A protein surface crowded with both acids and bases poses an awkward problem for a binder. Its polar groups are already well served by water, a charge that complements one residue may repel the next, and there is little hydrocarbon to bury. The site considered here, on a ribosomal RNA adenine methylase transferase N-terminal domain-containing protein from a Marinimicrobia bacterium, is such a surface. The binder is a nanobody (VHH), numbered sequentially along its chain. All structures and effects on binding come from computed models of the complex, and none has been measured.

Target sequence: MIFWLIEQLDFWSDAYIMMQREVAERLIADVGTKQYGRISVVTSVYLKKKICLNIPPEVFYPKPKVRSSLVKFTKRTKSIVRDAEFVKFNNLVRTAFSMRRKMIKNTLAGYDFSSEVKNSIDFTRRPETISPKEFAFLTKSIL

Starting nanobody: EVQLVESGGGVVQPGGSLRLSCVASRILVRDSIMAWYRQTPGNQRDWLATITDDGSLNYADSVKGRFTVSRDNAKNTVYLQMNSLRPEDTALYYCRDLLEDYWGQGTLVTVSS

A model of the two together, with the target as the first chain:
């Protein structure tokens, strides 16, 4: 559903979507937190995301087994990457998170970067410590 | 259009200290990846230090332990504190916005007796 929103950016301004709380927490997760991952990064390119409401399970009958959250989506005025580079960005991020506990020097070894770029972003870092904007810088810096 | 204005350069004796400033306009330094570079005549610009949007810091080996990058988001300013300066630190120092690829015009640092 969320990638559908990205595909249809011209047709909406604000969206409110109820989802499982754990999914919402991953979507809005900040860099360096436990929940931060590929979906946090990739959706940040086009969208701002905020939990508006955590819905207690007691408000439903029958009571659901999982907690829900209402997430507000709005569009960024300027995307973090250009549309032409989004596929490249998504592939880079997916590769970086393929082994979450590995340094990006290992997971991104198949990409070519200059020594200056490898120094500017410490490649001994793990992907959960790298911001969406840093991934954007890496994407446009691929040789 | 983004503008970056470096200042704080000057002449200092070996072992001295100097603080460079980079004031940004039309971007927020807290929302960008900011870096310092230096250039000596006839050479390319050398990367020195980076401060990322989340506040992470990285330094070139040649300046690690002597130089410190920081920022003041209220003043939209990035700083480079340079300690234990050596004659080989003599260079034109540049601030750069890595995301938008804008450069300042540079500030000259001269380390000599």
């Amino acid at each position: 559903m969320i990638f559908w929103l990205i595909e249809q950016l011209d047709f909406w301004s604000d969206a409110y979507i109820m989802m499982q709380r754990e999914v919402a927490e991953r979507l809005i997760a900040d860099v360096g937190t436990k929940q931060y991952g590929r979906i946090s990064v990739v959706t940040s390119v086009y969208l701002k995301k905020k939990i508006c409401l955590n819905i207690p399970p007691e408000v439903f009958y029958p009571k659901p087994k999982v907690r829900s959250s209402l997430v507000k989506f709005t569009k960024r005025t300027k995307s973090i990457v250009r549309d032409a580079e989004f596929v490249k960005f998504n592939n880079l991020v997916r590769t970086a998170f393929s082994m979450r506990r590995k340094m990006i020097k290992n997971t991104l070894a198949g990409y070519d970067f200059s020594s200056e770029v490898k120094n500017s972003i410490d490649f001994t870092r793990r992907p959960e410590t790298i911001s969406p904007k840093e991934f954007a810088f890496l994407t446009k810096s691929i040789l | 259009e983004v503008q970056l204005v470096e200042s704080g350069g000057g002449v200092v004796q070996p072992g001295g200290s100097l603080r460079l400033s980079c004031v940004a306009s039309r971007i927020l330094v807290r929302d960008s990846i900011m870096a310092w570079y230096r250039q000596t005549p006839g050479n390319q610009r050398d990367w020195l230090a980076t401060i990322t949007d989340d506040g992470s810091l990285n330094y070139a080996d040649s300046v690690k332990g002597r130089f410190t990058v920081s920022r003041d988001n209220a003043k939209n300013t990035v700083y480079l504190q340079m300690n234990s300066l050596r004659p080989e630190d003599t260079a034109l120092y540049y601030c750069r916005d890595l995301l938008e690829d804008y450069w300042g015009q540079g500030t000259l640092v001269t380390v000599s007796s």

Much of the site is helical, with the target's E116, N119 and S120 in one stretch and K133, E134, A136, F137 and K140 in another. Loops supply K78, R125 and S131. In the starting model, the nanobody's framework and CDR2 meet N119 and S120, while CDR1 and CDR2 lie against K133 and E134. CDR3 brings leucines to K133 and F137 and forms salt bridges from its R96 to the target's E116 and from its E100 to the target's K78.

### Variant 1: D31G

With D31G in CDR1, predicted binding is improved. The aspartate holds the target's K133 through a backbone hydrogen bond, which glycine makes just as well, and the nanobody's L99 gains contact with the target's A136. Glycine may let the loop settle more comfortably, although the contacts give no clear cause. The change is kept, and this variant becomes the best design so far.

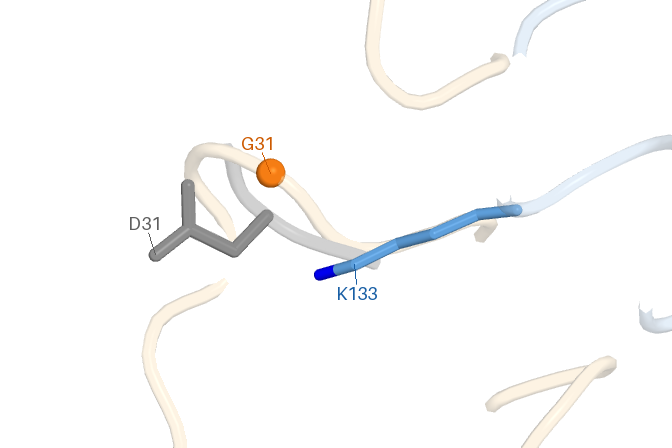
D31G beside the target's K133, with the old side chain in gray, the new one in orange and target residues in blue. Dashes in these pictures mark polar contacts in a single prediction; the text follows the consensus of the predictions, so the two can differ.

### Variant 2: T50I

The CDR2 change T50I is predicted to destabilize the complex severely, and the model finds no reliable binding position. Threonine hydrogen-bonds to the backbone of the target's S120. Isoleucine is branched in the same way but is larger and has no hydroxyl, so it probably crowds a polar group that it cannot satisfy. T50 stays.

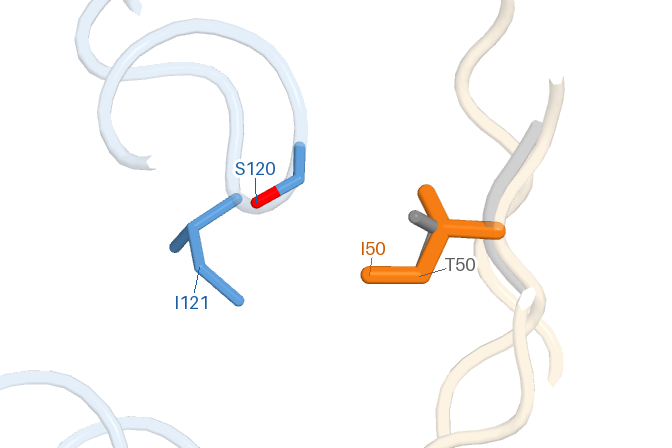
T50I near the target's S120 and I121, with the variant laid onto the earlier design's pose.

### Variant 3: I33Y

When CDR1 takes the change I33Y, the modelled interaction gets much weaker. Isoleucine rests against the target's K133 and E134. Tyrosine instead lies against S120 and I121 and hydrogen-bonds to R125 and E134, but the nanobody sits differently and its G31 loses the bond to K133. The ring seems too large for the original fit, and new hydrogen bonds are evidently no guarantee of a better complex. The change is dropped.

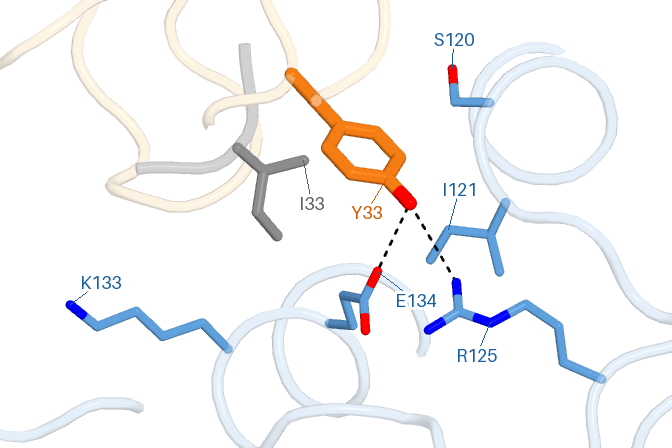
I33Y among the target's S120, I121, R125, K133 and E134.

### Variant 4: L98G

L98G, in CDR3, leaves the nanobody far less likely to bind, by the model, with no dependable arrangement of the two proteins. Leucine covers the target's F137, one of the few nonpolar groups on offer. Glycine removes that cover and makes the backbone more flexible, and either effect could be costly. L98 is retained.

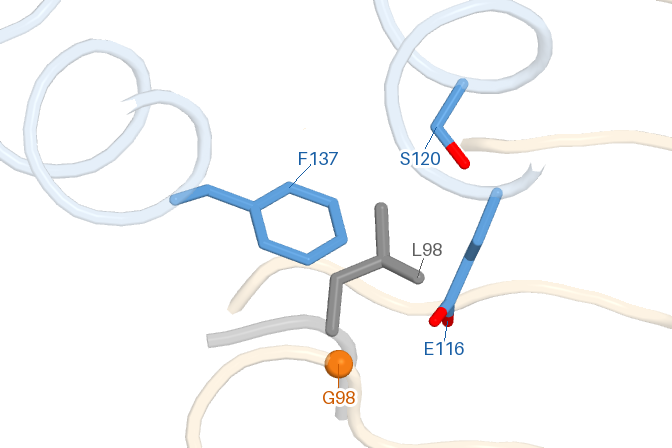
L98G with the target's E116, S120 and F137.

### Variant 5: D54K

The CDR2 variant D54K is predicted to bind more weakly. Aspartate touches the target's V31 but lies close to the like-charged E134, so a lysine might seem a natural remedy. Yet it finds no lasting partner. The nanobody moves, its G31 losing the bond to the target's K133 and its I33 leaving K133 and E134. Reversing a charge seems of little use when the new side chain forms no ion pair, and the change is discarded.

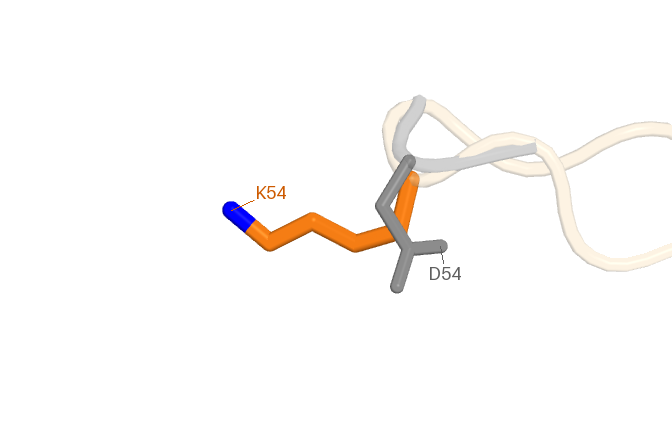
D54K, with the old binder laid onto the new pose and no target residue near enough to be drawn.

### Variant 6: G31A, S56G and E100R

Combining G31A, S56G and E100R, one in each CDR, sharply reduces predicted binding and yields no trustworthy complex. Beforehand, G31 bonds through its backbone to the target's K133, S56 grazes R125, and E100 pairs with K78. Arginine would turn that last attraction into repulsion, which makes it a plausible culprit, but the three effects cannot be separated. None of the changes is kept.

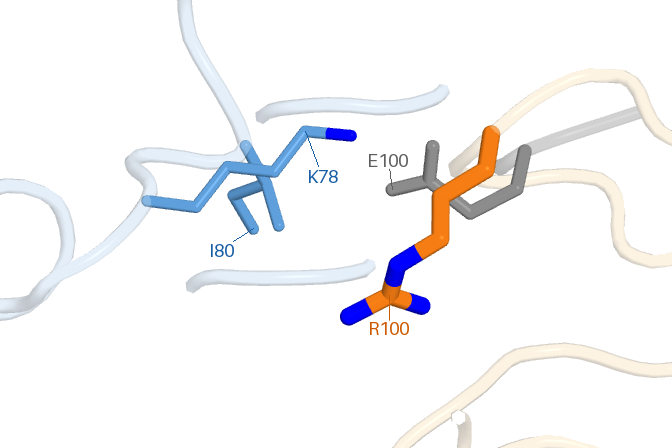
E100R near the target's K78 and I80.

### Variant 7: T50L

With T50L, the nanobody is predicted to bind far more weakly, and the model cannot place it with confidence. Like isoleucine, leucine cannot replace threonine's hydrogen bond to the backbone of the target's S120. Two differently branched hydrocarbons give the same result, suggesting that this CDR2 position needs the hydroxyl, the smaller size or both. Threonine remains.

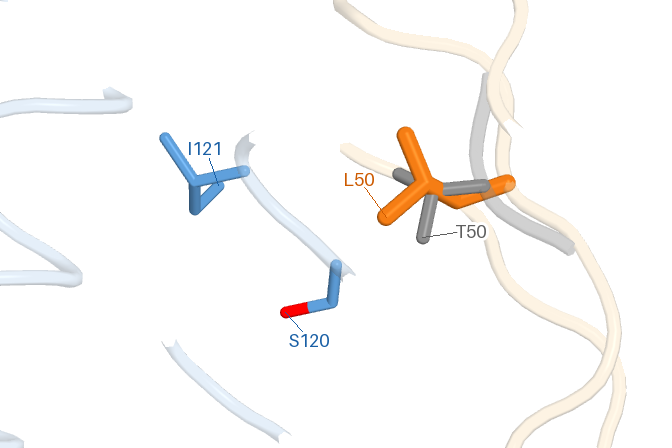
T50L near the target's S120 and I121, shown with the variant laid onto the earlier design's pose.

### Variant 8: D53S, L99H and E100L

D53S in CDR2, together with L99H and E100L in CDR3, is predicted to destabilize the complex. Serine preserves the aspartate's hydrogen bond to the target's S131 and replaces an unfavorable approach to E134 with another hydrogen bond. Histidine keeps leucine's contacts with K133 and K140 and bonds to the backbone of I80, but gives up A136 and F137. L100 only brushes K140, and the salt bridge to K78 is gone, as is the bond from the nanobody's G31 to K133. These losses may outweigh the gains, though no single change can be blamed. All three are set aside.

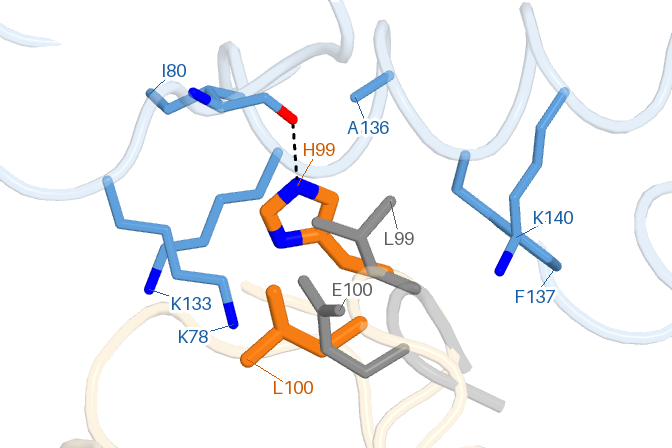
L99H and E100L among the target's K78, I80, K133, A136, F137 and K140.

### Variant 9: G31V, D53K and D54E

After G31V in CDR1 and D53K and D54E in CDR2, predicted binding is essentially unchanged. Lysine forms a salt bridge with the target's E134, and glutamate forms one with R125. However, K53 lacks the old bond to S131 and itself lies near the positive R125, while V31 of the nanobody does not hold K133 as glycine did. The binder also settles in a new position, taking its I33 toward the target's S120 and I121. Gains and losses appear to cancel, and the best design so far still carries only D31G.

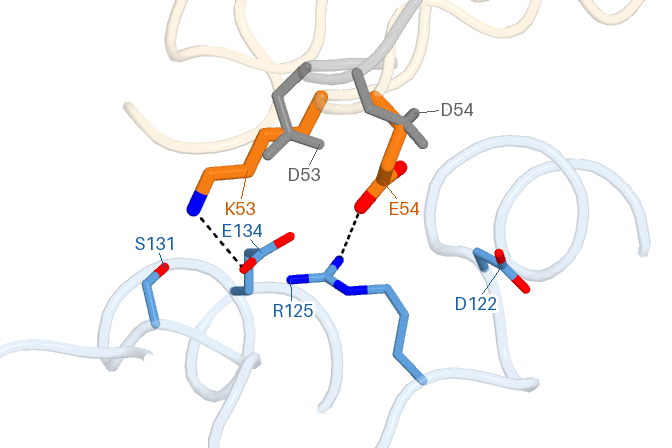
D53K and D54E near the target's D122, R125, S131 and E134, with the old binder laid onto the new pose.

### Variant 10: D54G

The single CDR2 change D54G makes the modelled interaction stronger. Glycine gives up the contact with the target's V31 and makes no regular contact of its own, but it removes a negative charge from beside E134. The nanobody's T52 now hydrogen-bonds to E134, and its T50 bonds to the side chain of S120 in place of the backbone, while framework Y37 loses its bond to E116. Relief of repulsion is a likely contribution. Since lysine also removes the acid and fares worse, small size or neutrality seems to matter too. D54G joins D31G in the best design so far.

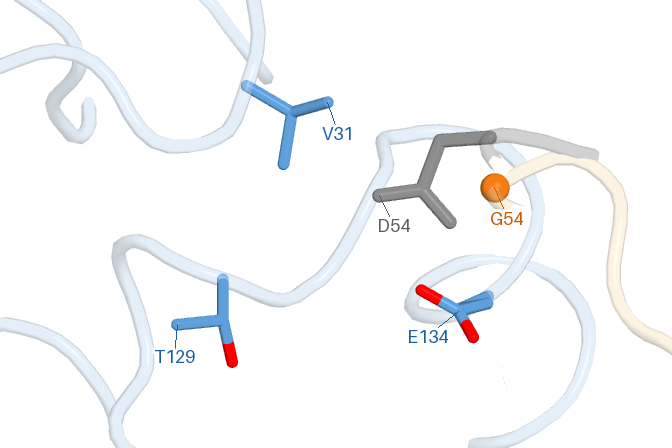
D54G with the target's V31, T129 and E134.

### Variant 11: G31D

Restoring the original CDR1 aspartate by G31D leaves predicted binding about the same. Both residues bond to the target's K133 through the backbone. The earlier advantage of glycine does not reappear now that position 54 is glycine, so it may depend on the surrounding sequence. G31 stays for now.

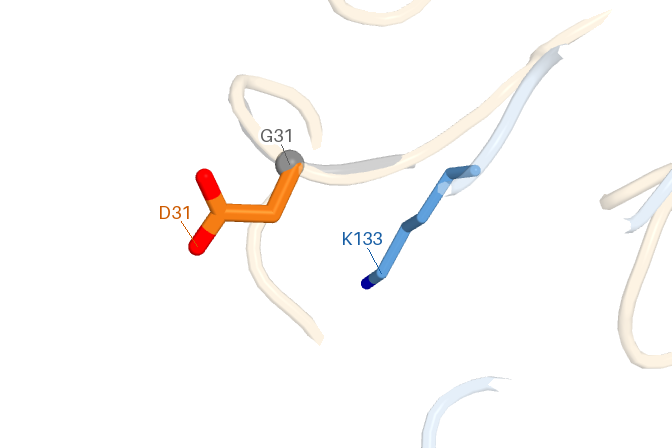
G31D beside the target's K133.

### Variant 12: D101N

D101N, in CDR3, is predicted neither to stabilize nor to destabilize the complex appreciably. Aspartate makes only a glancing contact with the target's K140, and asparagine makes none that persists. A backbone hydrogen bond from the nanobody's L98 to K140 also disappears, at no evident cost. This charge appears peripheral, and the change is not adopted.

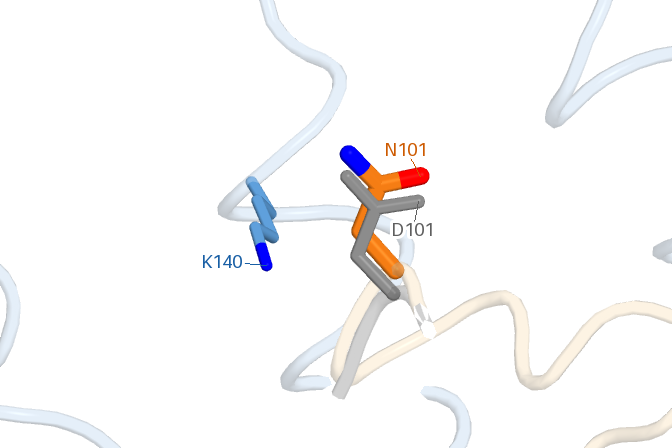
D101N near the target's K140.

### Variant 13: E100D

With E100D in CDR3, the nanobody is about as likely to bind as before, by the model. Aspartate is one methylene shorter than glutamate but keeps the salt bridge to the target's K78, whose long, flexible side chain can presumably adjust. With nothing gained, E100 remains.

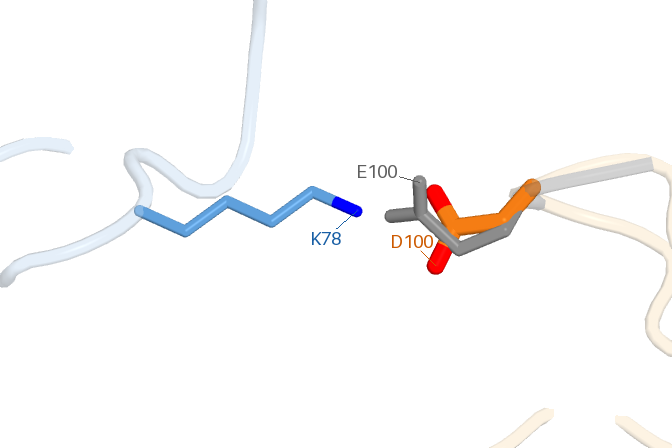
E100D and the target's K78.

### Variant 14: L99K

The CDR3 change L99K greatly weakens the modelled interaction, leaving no credible docked structure. Leucine nestles against the target's K133, A136 and F137, and its backbone bonds to K140. Lysine would bring a positive charge onto a nonpolar patch flanked by two other lysines, probably paying for both desolvation and repulsion. The earlier loss of contact with A136 and F137 by histidine is consistent with a preference for hydrocarbon here. L99 is kept.

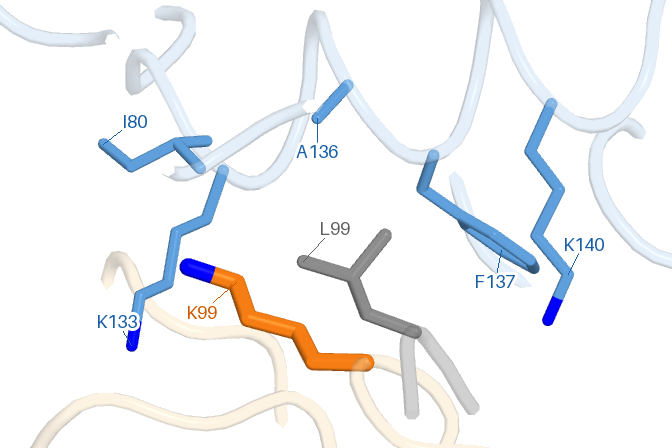
L99K among the target's I80, K133, A136, F137 and K140, with the variant laid onto the earlier design's pose.

### Variant 15: R30E, G31D and G54S

With R30E and G31D in CDR1 and G54S in CDR2, the nanobody is predicted to bind more tightly. Neither residue at position 30 has a consistent contact with the target, and D31 keeps the backbone bond to K133. Where glycine had no partner, S54 hydrogen-bonds to both R125 and E134, and the nanobody's S56 gains a bond to R125. A hydroxyl can both donate and accept, which suits a place between opposite charges. G31D alone made little difference, so serine is the likeliest source of the gain, but a longer-range electrostatic effect of R30E cannot be excluded. All three changes are kept.

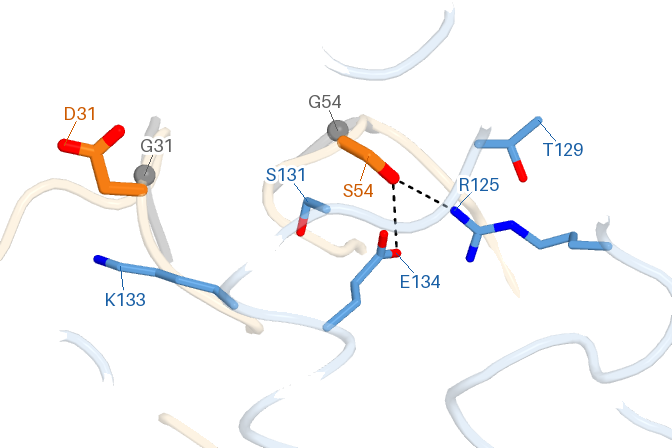
G54S and G31D with the target's R125, T129, S131, K133 and E134.

### What the site asks of a binder

Variant 15 is the best design overall, with a confidently modelled interface and predicted binding much improved over the start. Because position 31 has returned to aspartate, it differs from the starting nanobody only by R30E and D54S.

Final nanobody: EVQLVESGGGVVQPGGSLRLSCVASRILVEDSIMAWYRQTPGNQRDWLATITDSGSLNYADSVKGRFTVSRDNAKNTVYLQMNSLRPEDTALYYCRDLLEDYWGQGTLVTVSS

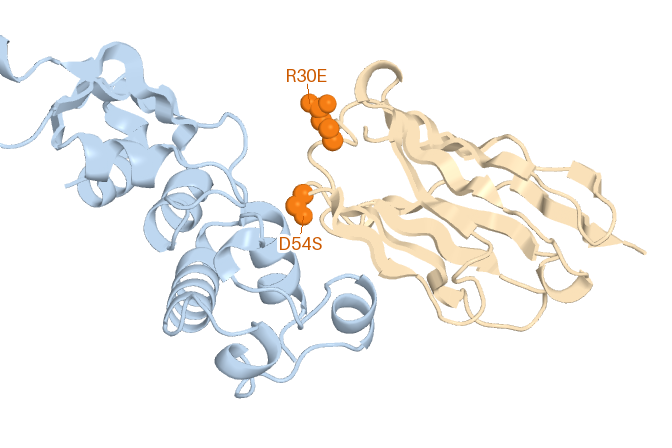
The whole final complex, with the target in pale blue, the binder in pale orange and the side chains that differ from the start as orange spheres.

The predictions favor a binder that covers the site's scarce nonpolar surface and meets its mixed charges with small polar groups. The nanobody's L98 and L99 supply the cover over the target's F137 and A136, helped by a compact I33 against E134 and F137. In CDR2, the models favor threonine at 50 for the target's S120 and a small, uncharged residue at 54, where serine can link R125 and E134 with support from T52 and S56.

Salt bridges persist from the nanobody's R96 to the target's E116, a pair never varied, and from position 100 to K78, where either acid serves. Position 31 works through its backbone and accepts glycine or aspartate, while 101 tolerates the loss of its charge.

The predictions argue against larger hydrocarbons at 50, tyrosine at 33, glycine at 98 and lysine at 54 or 99. They also suggest caution over removing the acid at 100, although that was tried only alongside other changes. Extra hydrogen bonds and salt bridges bring no predicted gain in the variants that shift the nanobody and cost CDR1 its hold on the target's K133.